# Reading a minibinder's interface with a SinR family protein

The starting design is a 75-residue minibinder that lays its third strand alongside a strand of its target, a SinR family protein from Pasteurellaceae (possibly one domain of it).

Target sequence: MSKKFIVFVDEEFTKEERNAITTHFKNRYAYWHWIGNVWLLTTSREDDTTNSIRNEMMSLVNRGSIVVLDVSQSSGWSAFGSKKKFEWLHNNWSKKPESFPELDDSPQF

Starting design: GIKKELNMKVYFDKKTKRWYADIAISVTEGDEGEGDAYSISAKTEANLKKKVARFFKKNPKAAALFVPFLARQNQ

The predicted pose of the binder on its target:
Amino acid sequence: MSKKFIVFVDEEFTKEERNAITTHFKNRYAYWHWIGNVWLLTTSREDDTTNSIRNEMMSLVNRGSIVVLDVSQSSGWSAFGSKKKFEWLHNNWSKKPESFPELDDSPQF
Amino acid sequence: GIKKELNMKVYFDKKTKRWYADIAISVTEGDEGEGDAYSISAKTEANLKKKVARFFKKNPKAAALFVPFLARQNQ
């Protein structure tokens, strides 16, 4: 079962610190980072937890505020902005049935 | 602008005694972006190569990005 996480950092994180985090996440997780202090992550690895992700981030940046939420059991999402950025959410965040095609237009019930 | 990239790392893990191909695919614009990460493994390197070939056959957009990855590795 795929796990879902939301990662937040505070405004004190620098561009360089955020880029180091992004580089780490892009090599280990499916990730979404279109909001500057927010990453959405998915993974199927049993060892990935809120604590393990926080610890990975602490090894990259040793100060500031970090919050990691496990949202694996959350349903649905809603967004506003550029539609092409939301394709990832359809593919990686959606709870829609497996039989749907690559682009999922199923209405919410 | 928009940058689409695939990176792949192949290695043998002595703890599991398996060969791995970790594939990362990203679409980025400046410091922002999104991506997917895959890990494929097999007991032998030959079987890993077969599984990786099957992955690219099923994922033609990824296969198109593999060509420039190989070009970068040969420099």

Binder Gly33 and Gly35 form backbone hydrogen bonds with target His33 and Tyr31, respectively. Neighboring side chains meet the target's Trp32, Trp34 and Trp88, and the preceding loop reaches a target helix.

All structures and effects on binding here are computed from a model's assessment of the interface, not measured. Each mutant is built from and compared with the working design, the best so far.

## The third strand and its neighbors

Binder Asp36, on the third strand, hydrogen-bonds to target Asn92. What does Asp36 to Leu do?

Result: The replacement is predicted to strengthen binding, and this mutant becomes the working design. Leucine only grazes target Tyr29, Ala30, Trp88 and Asn92, and the binder shifts. Shedding a charge beside these uncharged residues may matter more than any new contact.

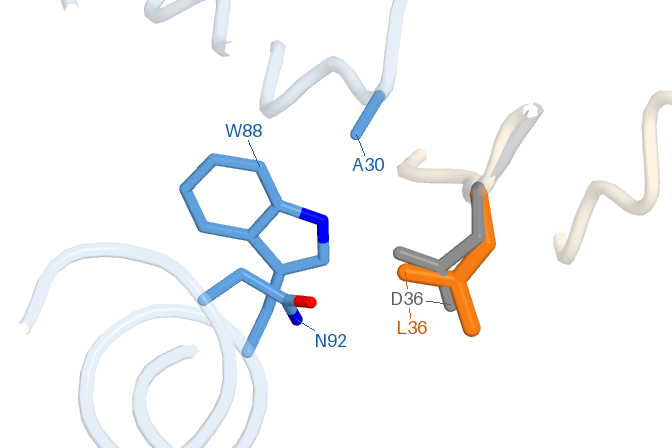
Binder Asp36 to Leu near target Ala30, Trp88 and Asn92, with the old side chain gray, the new one orange and target residues blue. Only one of the repeated predictions is pictured each time, with dashes for its possible hydrogen bonds; a bond that most other predictions lack is treated as absent in the text.

Binder Glu32 and Glu34 both lie against target Trp34; Glu34 also hydrogen-bonds to it and touches Trp32 and Trp88. What follows from Glu32 to Phe with Glu34 to Met?

Result: Binding is predicted to strengthen, and both replacements are kept. Phe32 covers target His33, Trp34 and Gly36, while Met34 meets all three tryptophans and Lys85. Nonpolar side chains probably suit this aromatic surface better than carboxylates, though neither replacement can be credited separately.

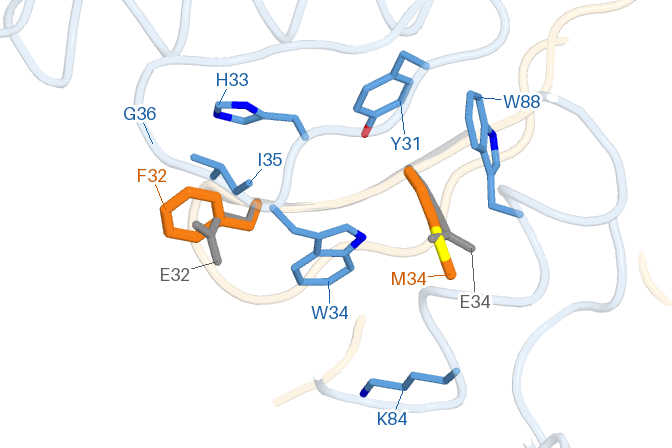
Binder Glu34 to Met and Glu32 to Phe, with target His33, Trp34 and Trp88.

Phe32 and Met34 now hold that patch, and second-strand Ala24 skims target Lys26 and Asn27. How do Ala24 to Ser, Phe32 to Glu and Met34 to Gln fare?

Result: They are predicted to weaken binding and are dropped. Ser24 hydrogen-bonds to target Asn27 and Gln34 to Trp34, but Gln34 loses Trp32 and Lys85, and Glu32 touches only Trp34. The new bonds apparently cannot repay the lost packing.

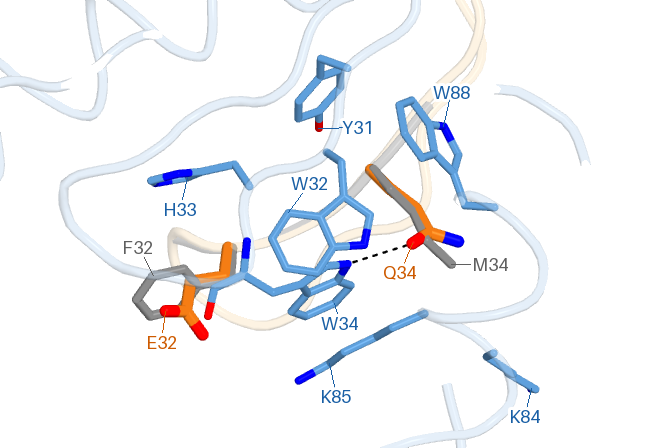
Binder Met34 to Gln and Phe32 to Glu, with target Trp32, Trp34 and Lys85.

Second-strand Glu29 rests on target Trp34, Met34 sits among the tryptophans, and Gly35 bonds through its backbone to target Tyr31 and Trp88. What about Glu29 to Leu, Met34 to Tyr and Gly35 to Met?

Result: Predicted binding weakens sharply, and the mutant is discarded. The model cannot place the binder reliably. A side chain at 35 may obstruct strand pairing, but the other replacements could contribute.

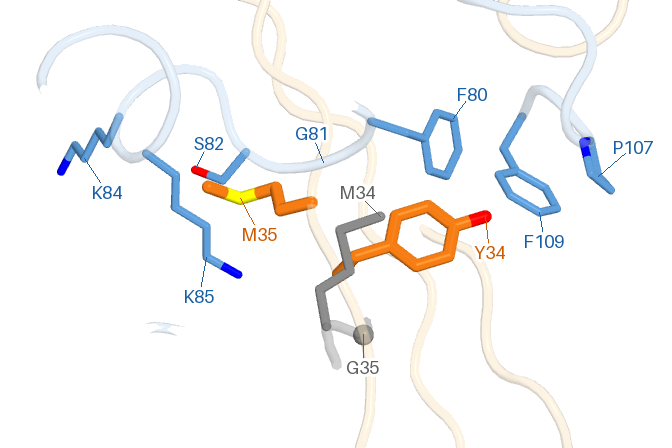
Binder Met34 to Tyr and Gly35 to Met, with target Phe80, Lys84 and Lys85.

Second-strand Asp22 brushes target Arg45, Met34 contacts the tryptophans and Lys85, and Tyr38 has no lasting partner. What comes of Asp22 to Glu, Met34 to Tyr and Tyr38 to Phe?

Result: This set is predicted to weaken binding greatly and is left behind. Glu22 gains a salt bridge to target Arg45, and Phe38 stays unengaged. Tyr34 keeps the tryptophans but loses Lys85, and the binder moves, suggesting that a rigid ring fits less well than flexible methionine.

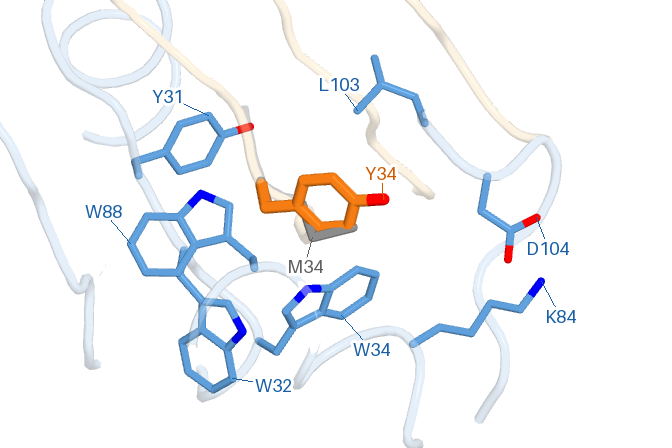
Binder Met34 to Tyr, with target Trp32, Trp34 and Trp88.

## The loop and the flanks of the strand

Loop residue Asp31 forms a salt bridge with target Lys15 and a hydrogen bond with Asn19; helical Ala62 makes no regular contact. How do Asp31 to Thr and Ala62 to Ser compare?

Result: The pair is predicted to weaken binding and is not kept. Thr31 still touches both target residues without those bonds, and Ser62 stays clear. The lost bonds may matter in this setting, though an indirect effect of Ser62 is possible.

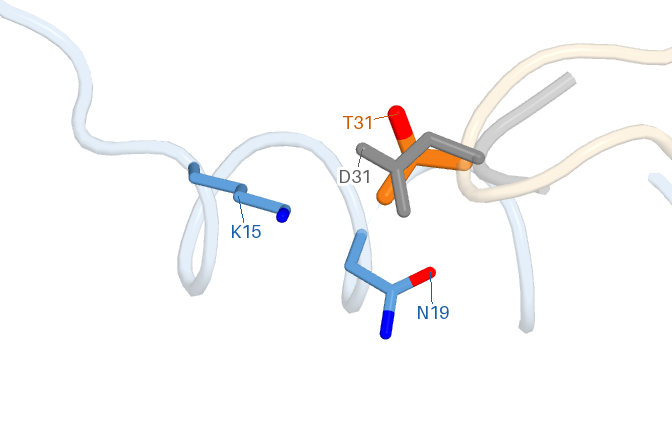
Binder Asp31 to Thr, with target Lys15 and Asn19.

Binder Ala24 lies near target Lys26 and Asn27, Glu29 against Trp34, and third-strand Ala37 against Tyr29. What happens with Ala24 to Arg, Glu29 to Ile and Ala37 to Leu?

Result: Binding is predicted to weaken, so the working design stands. Arg24 meets target Asn27, Ile29 adds Phe109, and Leu37 adds Arg28. The binder shifts and also reaches target Phe100, Glu102 and Leu103. These added contacts do not explain the decline.

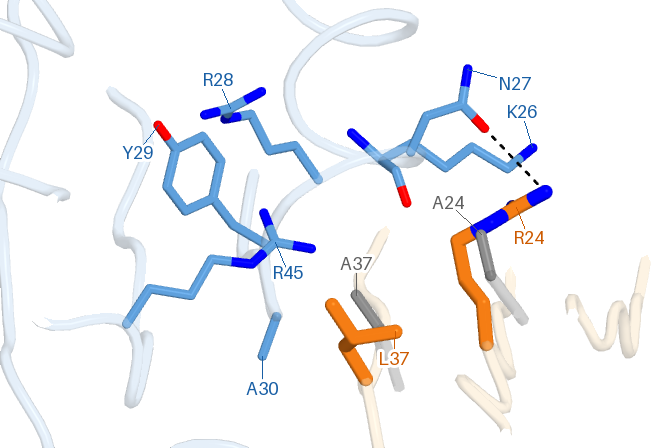
Binder Ala37 to Leu and Ala24 to Arg, with target Asn27, Arg28 and Tyr29.

Binder Gly35 makes backbone bonds to target Tyr31 and Trp88, while Tyr38 lacks a steady partner. What is the effect of Gly35 to Tyr with Tyr38 to Trp?

Result: The model predicts a severe weakening of binding, and neither is retained. No dependable arrangement emerges. Crowding at position 35, where the backbones meet, is again a plausible cause.

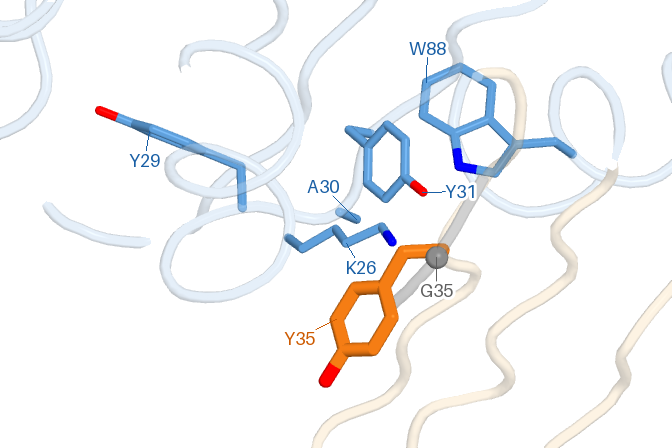
Binder Gly35 to Tyr, with target Ala30, Tyr31 and Trp88.

Binder Asp31 bonds to target Lys15 and Asn19, Leu36 now leans on Phe109, and Ala37 on Tyr29. What do Asp31 to Ser, Leu36 to Asn and Ala37 to Phe do?

Result: Together they are predicted to strengthen binding, and all enter the working design. Asn36 hydrogen-bonds to target Asn92 without aspartate's charge, and Phe37 spreads over Asn27, Arg28 and Tyr29. Ser31 only brushes its surroundings, so the Lys15 salt bridge appears dispensable here, perhaps offset by the other replacements.

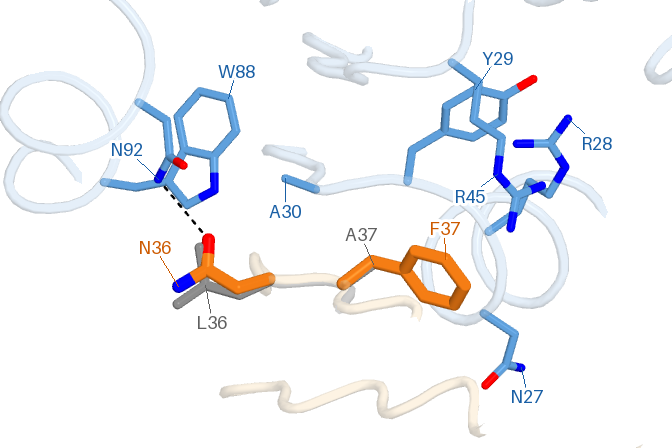
Binder Ala37 to Phe and Leu36 to Asn, with target Asn27, Arg28, Tyr29 and Asn92.

## Positions 32 and 36

Binder Asn36 hydrogen-bonds to target Asn92. What does Asn36 to Leu do alone?

Result: Leucine is predicted to weaken binding, so asparagine stays. Leu36 makes only glancing contact with target Tyr29, Ala30, Trp88 and Asn92, although Phe32 gains Ile35. This isolated change suggests that the neutral hydrogen bond helps.

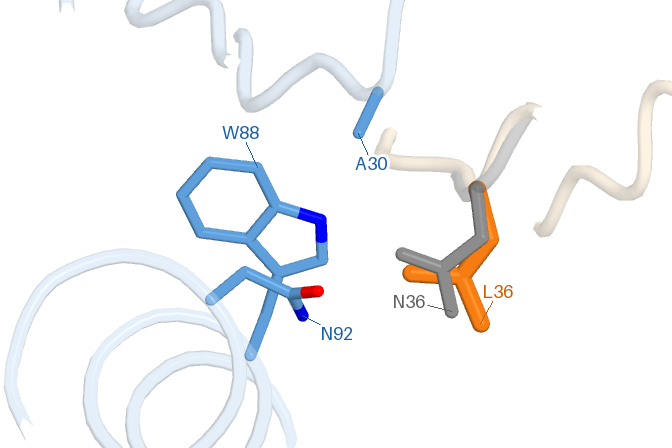
Binder Asn36 to Leu, with target Ala30, Trp88 and Asn92.

Binder Phe32 covers target His33, Trp34 and Gly36. How does Phe32 to Tyr fare?

Result: Predicted binding is essentially unchanged, and phenylalanine remains. Tyrosine touches the same residues, so its hydroxyl seems to add little.

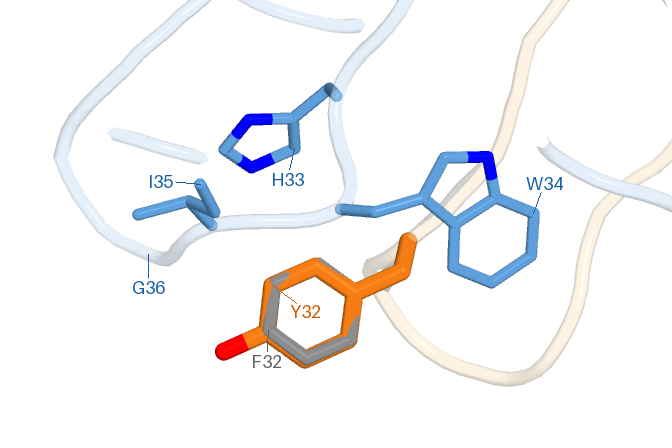
Binder Phe32 to Tyr, with target His33, Trp34 and Gly36.

Binder Asn36 bonds to target Asn92, and helical Ala64 has no consistent contact. What about Asn36 to Leu with Ala64 to Glu?

Result: The pair is predicted to leave binding about level and is not adopted. Here Leu36 settles against target Pro107 and Phe109, which may compensate for the lost bond. Glu64 stays off the target, and the contacts do not explain why leucine sits differently.

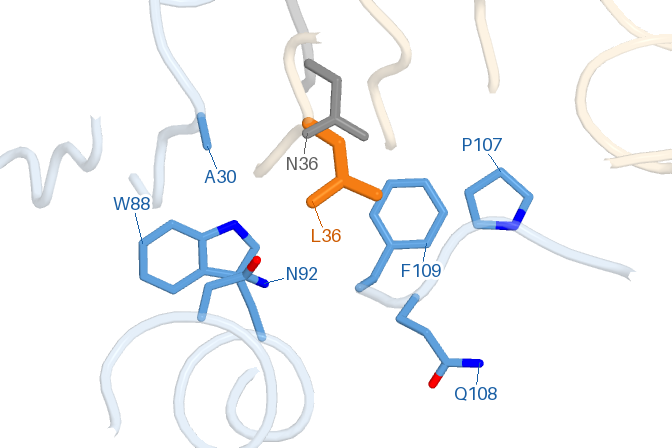
Binder Asn36 to Leu, with target Asn92, Pro107 and Phe109.

Binder Ser31 skims target Lys15, Asn19, Thr22 and His33; Phe32 covers His33, Trp34 and Gly36; Asn36 bonds to Asn92. What follows from Ser31 to Phe, Phe32 to Ile and Asn36 to Ser?

Result: Binding is predicted to weaken, and the mutant is set aside. Phe31 rests on target Asn19, Ile32 loses Gly36, and Ser36 merely grazes Tyr29 and Ala30. Serine may be too short to reach Asn92, though any of the replacements could be responsible.

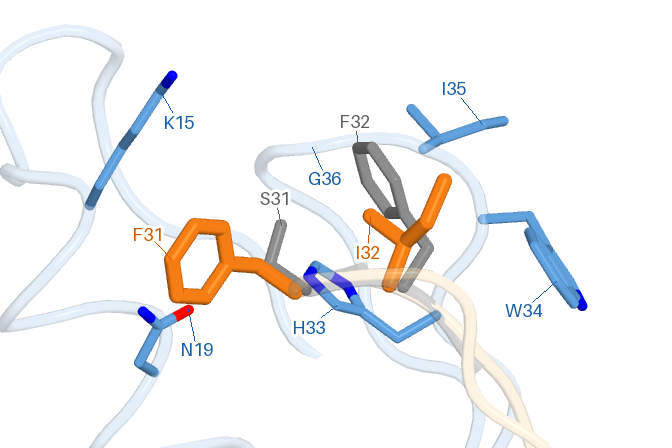
Binder Phe32 to Ile and Ser31 to Phe, with target Asn19, His33 and Trp34.

## The second strand and its neighbors

Binder Val27 brushes target Trp34, Glu29 lies against it, and Gly35 bonds to Tyr31 and Trp88. What comes of Val27 to Ile, Glu29 to Asp and Gly35 to Arg?

Result: A steep loss of binding is predicted, and none is kept. The binder's placement becomes uncertain, as in every mutant lacking Gly35. That pattern implicates the glycine, although it is never replaced alone.

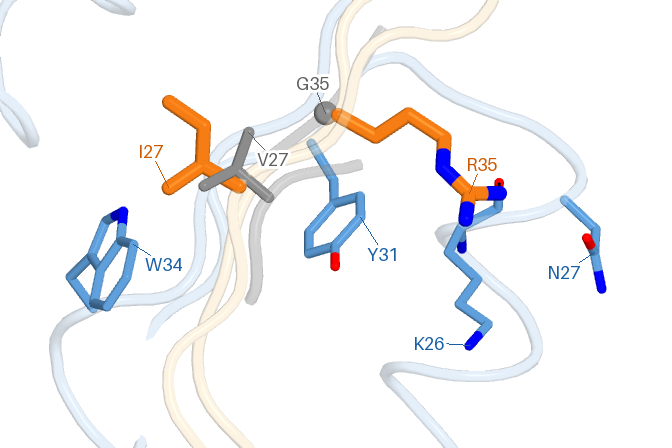
Binder Gly35 to Arg and Val27 to Ile, with target Tyr31 and Trp34.

Binder Phe37 lies across target Asn27, Arg28 and Tyr29, while Asp22 and Ser39 now lack regular partners. How do Asp22 to Met, Phe37 to Asn and Ser39 to Tyr fare?

Result: The trio is predicted to weaken binding and is dropped. Asn37 touches target Tyr29 and hydrogen-bonds to the backbone of Arg28 and Tyr29. Met22 and Tyr39 make faint contacts, and binder Glu5 gains a salt bridge to target Lys26. These gains probably fail to replace the ring's broad coverage.

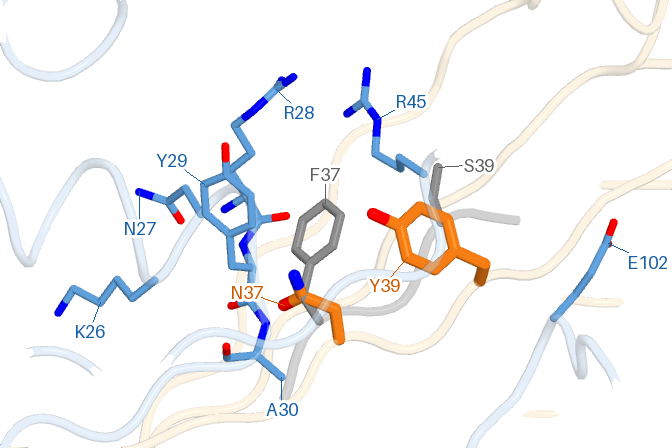
Binder Phe37 to Asn and Ser39 to Tyr, with target Asn27, Arg28 and Tyr29.

Binder Ala24 skims target Lys26 and Asn27, Ser26 skims Lys26 and Tyr31, and Phe37 spans Asn27 to Tyr29. What about Ala24 to Leu, Ser26 to Thr and Phe37 to Tyr?

Result: Weaker binding is predicted, and the working design is unchanged. Leu24 presses on target Lys26, Thr26 grazes Tyr31, and Tyr37 loses Tyr29 as the binder shifts. Either the hydroxyl at 37 or the bulk at 24 could disturb the fit.

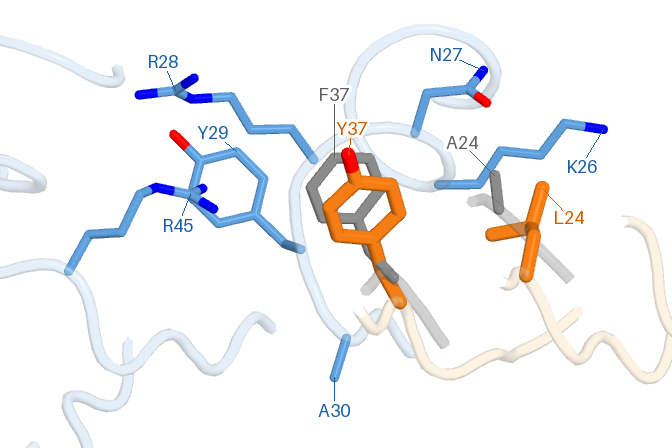
Binder Phe37 to Tyr and Ala24 to Leu, with target Lys26, Asn27, Arg28 and Tyr29.

## Around target His33 and Trp34

Binder Phe32 covers target His33, Trp34 and Gly36, and Asn36 bonds to Asn92. What do Phe32 to Leu and Asn36 to Leu do?

Result: Predicted binding holds roughly steady, and neither is adopted. Leu32 keeps target His33 and Trp34, while Leu36 finds Phe109. An aromatic ring at 32 therefore seems optional.

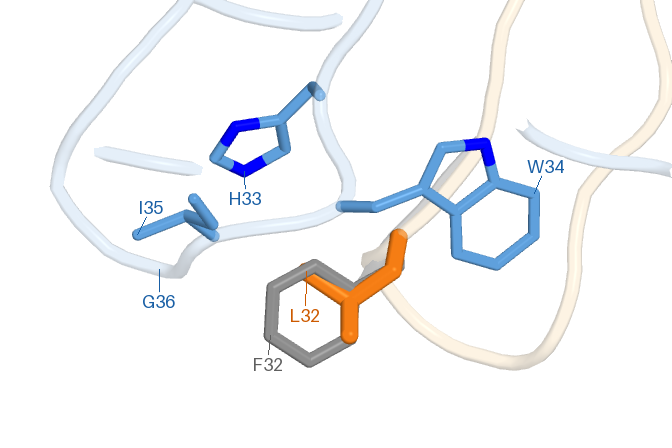
Binder Phe32 to Leu, with target His33, Trp34 and Gly36.

Binder Ala24 brushes target Lys26 and Asn27, Ser31 lies loosely by Lys15 and Asn19, and Phe32 covers His33, Trp34 and Gly36. What happens with Ala24 to Trp, Ser31 to Leu and Phe32 to His?

Result: These are predicted to weaken binding substantially and are discarded. Binder Trp24 meets target Asn27 and Arg28, Leu31 meets Lys15 and Asn19, and His32 loses Gly36. Asn36 gains target Trp88 and Phe109. Bulk against polar surfaces and a more polar ring at 32 may hurt, but the contacts identify no single cause.

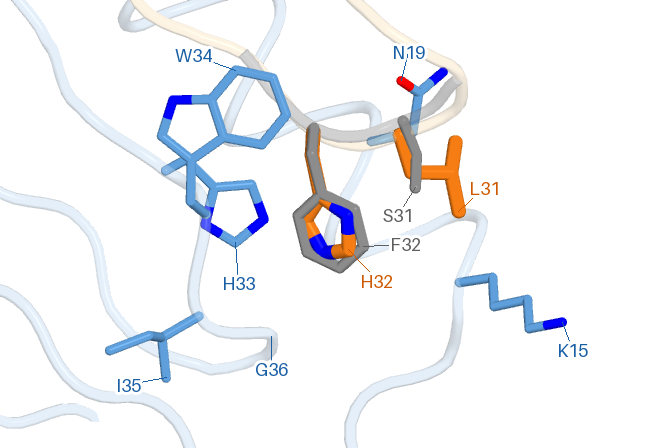
Binder Phe32 to His and Ser31 to Leu, with target Lys15, Asn19, His33 and Trp34.

## What the target wants

The best design overall carries Ser31, Phe32, Met34, Asn36 and Phe37. It is predicted to bind far more strongly than the start, with a confidently modelled interface.

Final design: GIKKELNMKVYFDKKTKRWYADIAISVTEGSFGMGNFYSISAKTEANLKKKVARFFKKNPKAAALFVPFLARQNQ

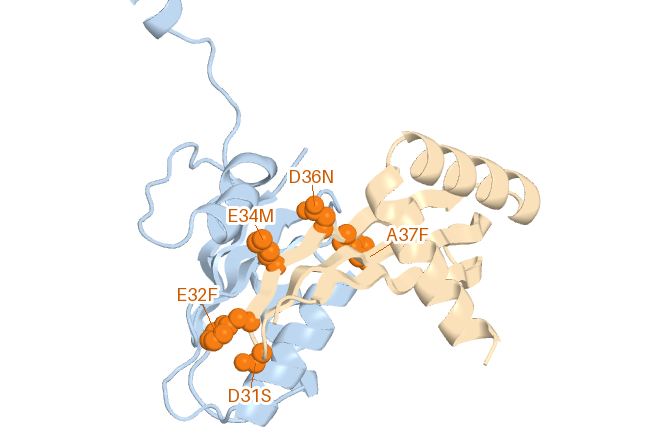
The final complex, with the target pale blue, the binder pale orange and side chains that differ from the start as orange spheres.

The predictions favor a binder strand paired with the target's through Gly33 and Gly35, with Glu29 beside target Trp34. Position 32 suits a largely nonpolar side chain over target His33 and Trp34: phenylalanine, tyrosine or probably leucine. Position 34 favors flexible methionine among the target's tryptophans, and 37 favors phenylalanine across target Asn27 to Tyr29. At 36, neutral asparagine bonded to target Asn92 is preferred, with leucine comparable when it reaches target Phe109.

The predictions argue against aspartate at 36 and, with less certainty because replacements came in groups, against a side chain at 35, tyrosine at 34, polar substitutes at 32, 34 or 37, and bulk at 24 or 31. Extra contacts at the margins do not reliably improve predicted binding.